# Antibody Fv designs against an Alienimonas histidine kinase domain protein

The target was the signal transduction histidine kinase dimerisation/phosphoacceptor domain-containing protein from Alienimonas.

Target sequence: MSLPPASPDPDRLRQLGHDVKTYLGIVTMGLELLPALRDDPAQFDAMLAEIRSEGIAPLRELVAELAGDAAA

Starting Fv, numbered sequentially along each chain: VH: EVQLVQSGAEVKKPGESLKISCKGSGYTFTDYWIGWVRQMPGKGLEWMGVIDPFNSKTRYSPSFQGQVTISADKSISTAYLQWSSLKASDTAMYYCARGSWDDYDFYGGEGLDVWGKGTTVTVSS VL: QSVLTQPPSASGTPGQRVTISCSGSSSNLPYIYAYWYQQLPGTAPKLFIYRNDKRLSGVPDRFSGSKSGTSASLAISGLRSEDEADYYCAAVNVFKRRTVFGTGTKVTVL

Modelled complex:
Amino acid sequence: MSLPPASPDPDRLRQLGHDVKTYLGIVTMGLELLPALRDDPAQFDAMLAEIRSEGIAPLRELVAELAGDAAA
Amino acid sequence: EVQLVQSGAEVKKPGESLKISCKGSGYTFTDYWIGWVRQMPGKGLEWMGVIDPFNSKTRYSPSFQGQVTISADKSISTAYLQWSSLKASDTAMYYCARGSWDDYDFYGGEGLDVWGKGTTVTVSS
Amino acid sequence: QSVLTQPPSASGTPGQRVTISCSGSSSNLPYIYAYWYQQLPGTAPKLFIYRNDKRLSGVPDRFSGSKSGTSASLAISGLRSEDEADYYCAAVNVFKRRTVFGTGTKVTVL
Repeated sequence: MSLPPASPDPDRLRQLGHDVKTYLGIVTMGLELLPALRDDPAQFDAMLAEIRSEGIAPLRELVAELAGDAAA
Repeated sequence: EVQLVQSGAEVKKPGESLKISCKGSGYTFTDYWIGWVRQMPGKGLEWMGVIDPFNSKTRYSPSFQGQVTISADKSISTAYLQWSSLKASDTAMYYCARGSWDDYDFYGGEGLDVWGKGTTVTVSS
Repeated sequence: QSVLTQPPSASGTPGQRVTISCSGSSSNLPYIYAYWYQQLPGTAPKLFIYRNDKRLSGVPDRFSGSKSGTSASLAISGLRSEDEADYYCAAVNVFKRRTVFGTGTKVTVL
């Protein structure tokens, strides 16, 4: 079987879609909460770190999988 | 119609095991988390934990971690709450409820927007 | 587990405004949304307010939520006899995906 690279596995695409919604939800809700902390730099920075670690980083891992990159 | 149908009332003795169920219908079961909530007689609501039925990932309240097991079988759109050894203090109403914390396409954001009618569990000698 | 404190009861006459407070420890408030549930006697709770101040579809607009600093509030304007119920706040940590319910408030219509 030497066809062009096949389309991604449909089950894996559903898994990726589910995970993207999960982590995008975390990012979106975290960003909605940030303005309340604008006068508390320590808490603002702490929440931004949570958005990065719990939302952005997992999303970057999913994008790397879609692009065919091995996780670093 | 979106529904969560819970299994029937249970009368058990201390030390017995129990698994109660919550079946979702009228929606895509794997798109929503299922939470479990305890209400002891005459008391308030206690969040026990939640499961993502898509991948079986769970989060427990610290008070219930190690005390119960939350699981799901997505092939039959059913979530479960399970005890290996019941205590008299487990006597309560147990609700399942669905939630989504994904705000983008489905609302609720970990809000429990549809609830089952509850399963009464009575544990007595 | 963190405690969310609500007054045990609140009351008013028909047409009055009733407000229920919900307060938690200050250390975890930046990471939380407030949610509000109504529980009529003998029934399962119903979600009324999500993410601080948004009404679920079908909830009358006389119910409103707010969050400020370390506390959240549910207000019922134009109180009606059908509003007599237990009301629970809940705090949701979106990063840890954990919820804590408040202690509950029984609203009585006089």

All structures and binding outcomes described here came from computational prediction, not from measurement.

## The CDR3 loops and CDR-H2

The first design changed VH tryptophan 101 to tyrosine and VL phenylalanine 95 to tyrosine. Trp101 had rested on target Met29, and Phe95 on target Ile26, Gly30, Met47, Glu50, Ile51 and Glu54. With both mutations in place, the binder was predicted to underperform its parent, the starting Fv. The pose shifted, taking VH Tyr101 to target His18 and leaving VL Tyr95 on Ala46 and Met47. A hydroxyl may have suited the largely nonpolar site of Phe95 poorly, though either mutation could have been responsible.

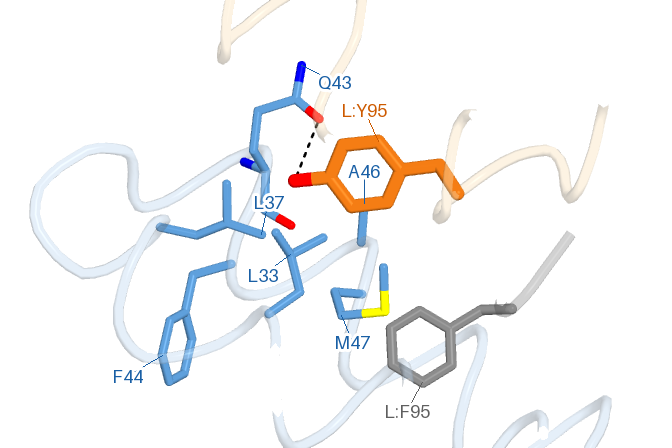
VL phenylalanine 95 to tyrosine near target Ala46 and Met47, with the old binder laid onto the new pose, the old side chain gray, the new one orange and target residues blue. Each close-up shows one of several predicted models, with close polar atoms joined by dashes; the discussion ignores those that don't recur across predictions.

Next came VH aspartate 52 to asparagine, at a residue that lay against target His18 and hydrogen-bonded to it. According to the prediction, this made the binder worse at holding the target. The pose moved, Asn52 only grazed target Gln15, and VH Phe54 left Arg14 and His18. The carboxylate probably anchored the histidine in a way a neutral amide could not.

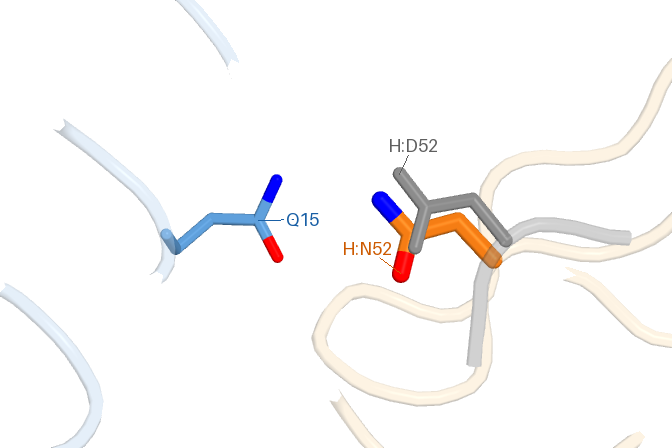
VH aspartate 52 to asparagine near target Gln15, with the old binder laid onto the new pose.

Changing VH phenylalanine 54 to glutamine removed a ring that lay across target Arg14, Gln15 and His18. The variant's affinity was estimated to be close to the parent's, and the parent was retained. Gln54 still met Gln15 and His18, and the VH Thr30 backbone gained a hydrogen bond to His18. This polar patch apparently did not require an aromatic partner.

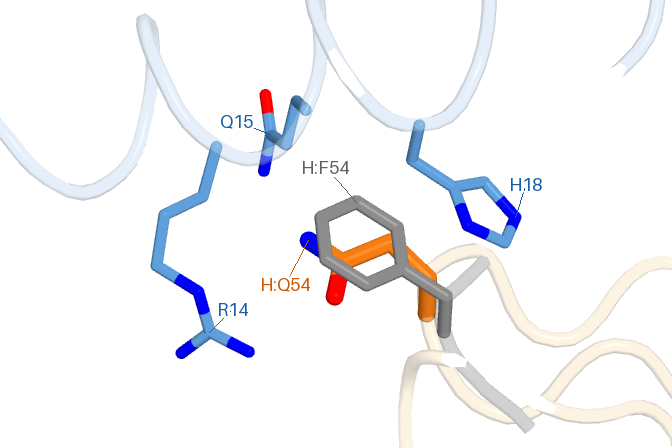
VH phenylalanine 54 to glutamine, with target Arg14, Gln15 and His18.

## CDR-L1 and the central helical face

VL tyrosine 31 to arginine replaced a side chain that sat against target Ala46, Met47 and Glu50. The predicted effect was stronger binding, and this design became the parent. Arg31 formed a salt bridge with Glu50 and a hydrogen bond to Gln43. A long, positive side chain likely complemented the acidic residue better than a neutral ring had.

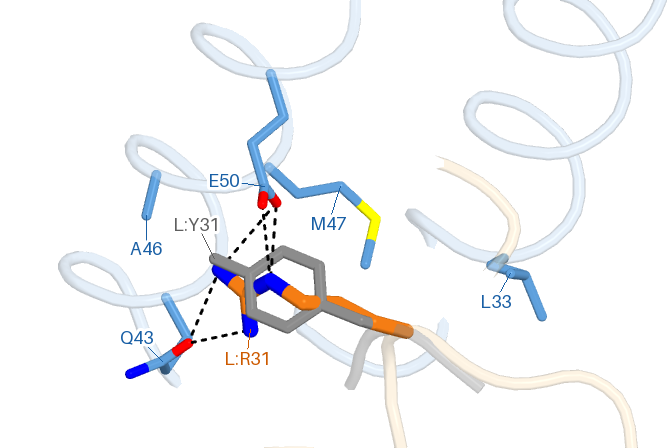
VL tyrosine 31 to arginine, with target Gln43, Ala46, Met47 and Glu50.

VL tyrosine 33 to phenylalanine altered a residue that covered target Met29, Glu32 and Leu33 and hydrogen-bonded to Glu32. In the model, the binder matched its parent, and the mutation was not kept. Phe33 preserved the packing without the hydrogen bond, suggesting that the ring mattered more than the hydroxyl.

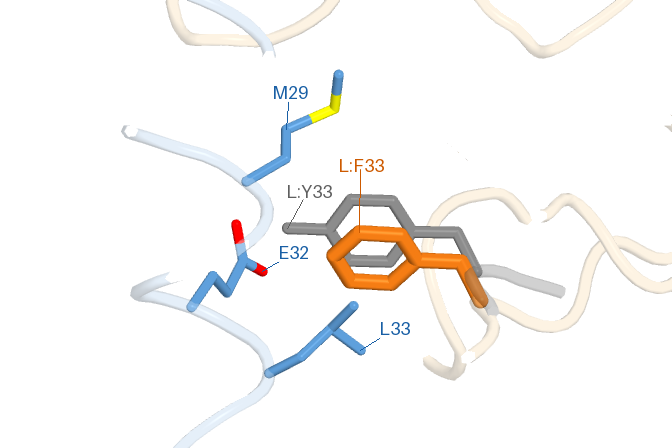
VL tyrosine 33 to phenylalanine, with target Met29, Glu32 and Leu33.

Another design paired VH tyrosine 107 to phenylalanine with VL phenylalanine 95 to lysine. Tyr107 had contacted target His18 and Lys21, while Phe95 still occupied its site around Ile26, Met47 and Ile51. The prediction made this binder far worse at holding the target. It could not be placed reliably, so no new contacts could be read. Putting a charge among nonpolar residues was a plausible cause, but the VH mutation was not tested separately.

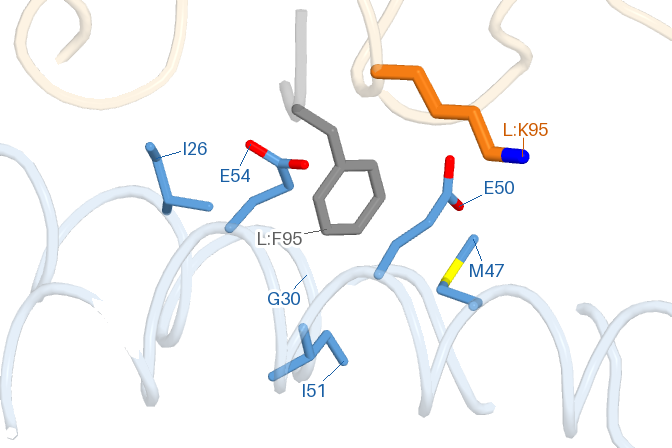
VL phenylalanine 95 to lysine, laid onto the earlier design's pose, with target Ile26, Gly30, Met47, Glu50, Ile51 and Glu54.

VL isoleucine 32 to asparagine was combined with VL valine 94 to isoleucine. Ile32 had only brushed target Leu33, and Val94 had lain on Met29 and Leu33. Affinity was estimated to be higher than the parent's, and both mutations were carried forward. Asn32 remained marginal and Ile94 rested on Met29. The VL Ser26 backbone gained a hydrogen bond to target Gln43, while VL Arg31 lost its own and reached Met47. The loops may have settled more favorably, but neither mutation could be credited alone.

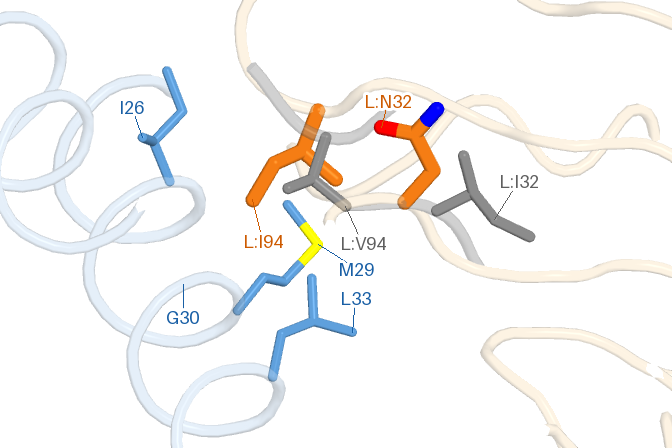
VL valine 94 to isoleucine and isoleucine 32 to asparagine, with target Ile26, Met29, Gly30 and Leu33.

## The VH edge of the interface

VH asparagine 55 to aspartate changed a residue with no stable target contact. Modelled binding stayed about as it was, and so did the parent. Asp55 lay near the similarly charged target Asp19, but any repulsion seemed to cost little at this peripheral position.

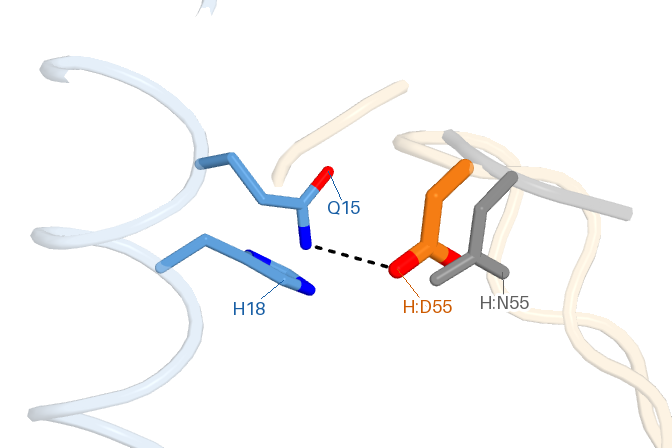
VH asparagine 55 to aspartate, with target Gln15 and His18.

VH phenylalanine 54 to tyrosine came with VH aspartate 105 to glutamate. Phe54 had covered target Arg14, Gln15 and His18, and Asp105 had skimmed Gly25. With this pair, the binder was predicted to match its parent, which stayed in place. Tyr54 hydrogen-bonded to the backbone of target Asp11 and Gln15, Glu105 made no lasting contact, and the VL Ser26 bond to Gln43 disappeared. The new bonds may have done little more than replace bonds to water.

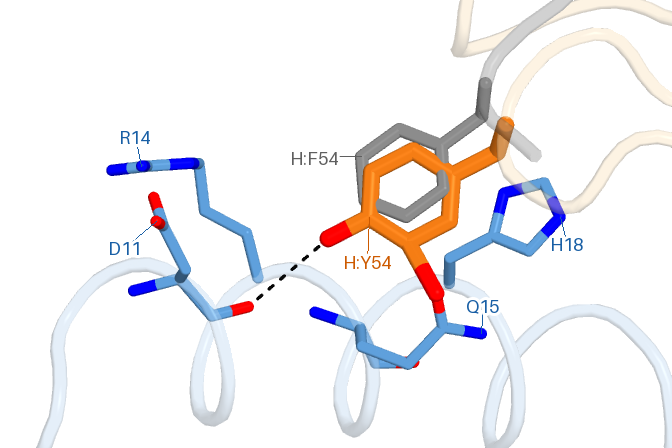
VH phenylalanine 54 to tyrosine, with target Asp11, Arg14, Gln15 and His18.

## The loops around target Met29 and Leu37

VL proline 30 to leucine was tried with VL tyrosine 33 to glycine. Pro30 had lightly touched target Leu37, while Tyr33 engaged Met29, Glu32 and Leu33. According to the prediction, the binder held the target less well. Neither new residue kept a stable contact, the pose shifted, and VL Arg51 lost its salt bridge to target Glu32. Since phenylalanine had been tolerated at VL 33, removal of the ring was the likelier cause.

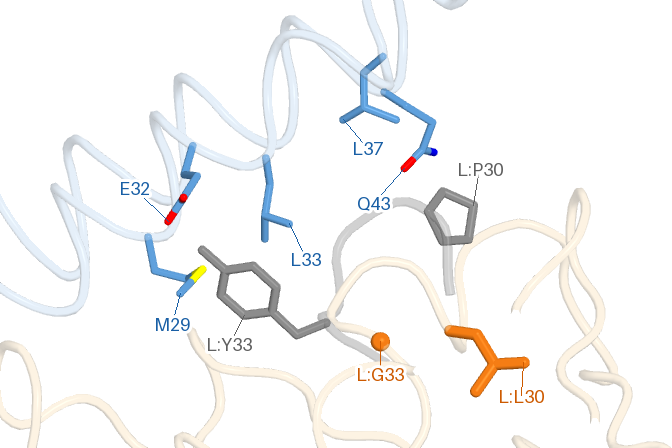
VL tyrosine 33 to glycine and proline 30 to leucine, with target Met29, Glu32, Leu33 and Leu37.

The following design made VL proline 30 to valine and VL isoleucine 94 to aspartate, at residues that had brushed target Leu37 and rested on Met29, respectively. Its estimated affinity was lower than the parent's. Val30 packed against Ala36 and Leu37, and VL Lys96 paired with target Glu50, but the bridge from VL Arg51 to Glu32 was lost. Asp94 stayed on Met29, where a poorly solvated charge may have outweighed the gains.

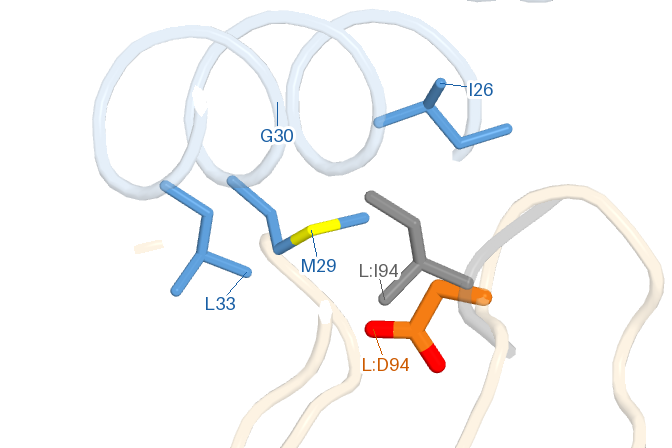
VL isoleucine 94 to aspartate, with target Ile26, Met29, Gly30 and Leu33.

VH glycine 108 to glutamine accompanied VL isoleucine 94 to leucine. Gly108 had been just within reach of target Met29, and Ile94 had packed against it. The computed effect was weaker binding. Gln108 found no lasting partner and Leu94 stayed on Met29, while VL Ser26 and Arg31 lost target Gln43 and Met47, respectively. Either the loss of glycine's flexibility or leucine's different branching could have unsettled the loops.

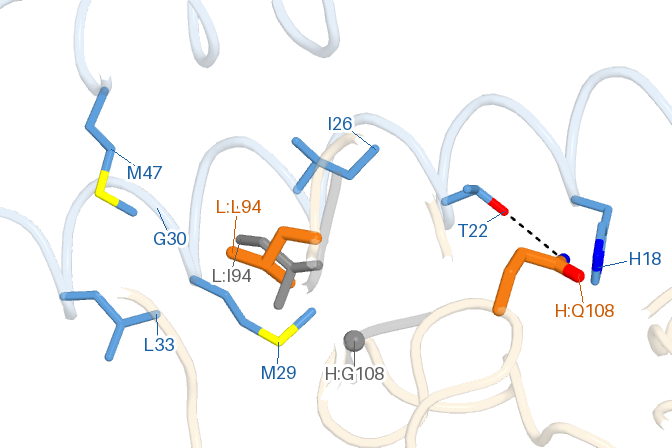
VL isoleucine 94 to leucine and VH glycine 108 to glutamine, with target Thr22, Ile26, Met29 and Leu33.

VL proline 30 to leucine returned, now with VL arginine 97 to lysine. The old residues had made only glancing contact with target Leu37 and Thr22, respectively. With these mutations, the binder was predicted to outperform its parent, and it took the parent's place. Leu30 packed against Leu37, VL Ile94 extended to target Leu33, and Lys97 merely brushed Thr22 and Ile26. Fuller hydrophobic coverage, with VL Tyr33 intact this time, was a reasonable explanation, although the two mutations were not separated.

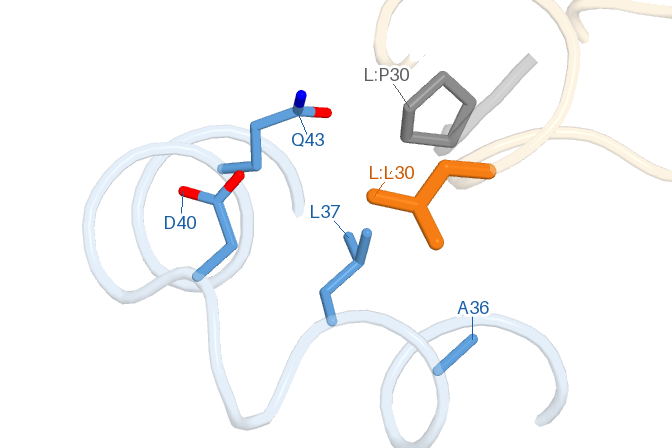
VL proline 30 to leucine, with target Ala36, Leu37, Asp40 and Gln43.

VL serine 27 to asparagine was joined by VL isoleucine 94 to phenylalanine. Ser27 had grazed target Gln43, and Ile94 had covered Met29 and Leu33. The prediction made the binder worse at holding the target. Asn27 hydrogen-bonded to Gln43 and Phe94 kept the same partners, while VL Tyr33 lost its packing against target Glu32. The larger ring may have crowded the site, but the contacts did not clearly explain the decline.

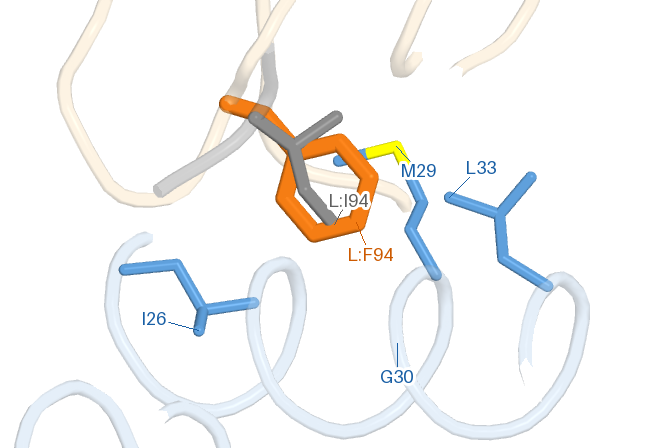
VL isoleucine 94 to phenylalanine, with target Ile26, Met29, Gly30 and Leu33.

VH tryptophan 101 to phenylalanine changed a residue that by then only skirted target Gly25 and Met29. Estimated affinity was close to the parent's, and the mutation was not adopted. Phe101 settled on Met29 while VH Asp102 lost target Lys21, so the changes may have offset each other.

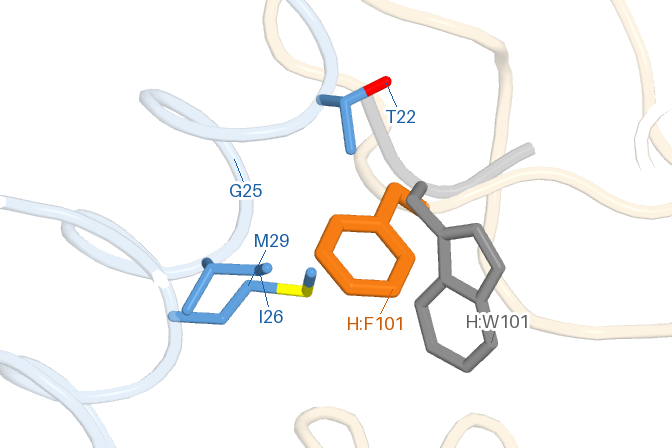
VH tryptophan 101 to phenylalanine, with target Thr22, Gly25, Ile26 and Met29.

## What the predictions favored for this target

The best design had this sequence: VH: EVQLVQSGAEVKKPGESLKISCKGSGYTFTDYWIGWVRQMPGKGLEWMGVIDPFNSKTRYSPSFQGQVTISADKSISTAYLQWSSLKASDTAMYYCARGSWDDYDFYGGEGLDVWGKGTTVTVSS VL: QSVLTQPPSASGTPGQRVTISCSGSSSNLLRNYAYWYQQLPGTAPKLFIYRNDKRLSGVPDRFSGSKSGTSASLAISGLRSEDEADYYCAAVNIFKKRTVFGTGTKVTVL

It was predicted to bind far better than the starting Fv, with a confidently modelled interface. All its mutations lay in VL: proline 30 to leucine, tyrosine 31 to arginine, isoleucine 32 to asparagine, valine 94 to isoleucine and arginine 97 to lysine.

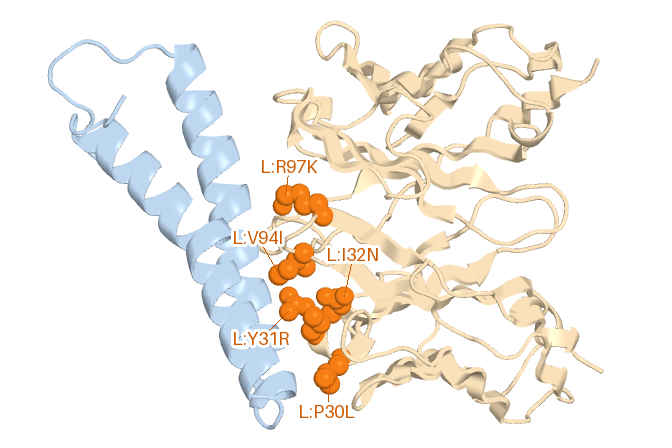
The whole final complex, with the target pale blue, the binder pale orange and side chains that differ from the start as orange spheres.

The predictions favored a hydrophobic center supplied by VL: Phe95 against target Ile26, Met47 and Ile51, Ile94 and an aromatic ring at 33 over Met29 and Leu33, and Leu30 on Leu37. Around it, they favored positive side chains facing the target's glutamates, with VL Arg31 at Glu50 and VL Arg51 at Glu32. In VH, they favored Asp52 at target His18, while positions 54 and 55 tolerated the polar replacements tried and 101 accepted phenylalanine.

Designs fared worse in the models when they neutralized VH Asp52, removed the ring at VL 33, gave VL 95 a hydroxyl or a charge, or replaced VL Ile94 with aspartate, leucine or phenylalanine. Only the Asp52 mutation was tested alone, so the others remained reasons for caution. Extra hydrogen bonds at the rim did not by themselves signal better predicted binding.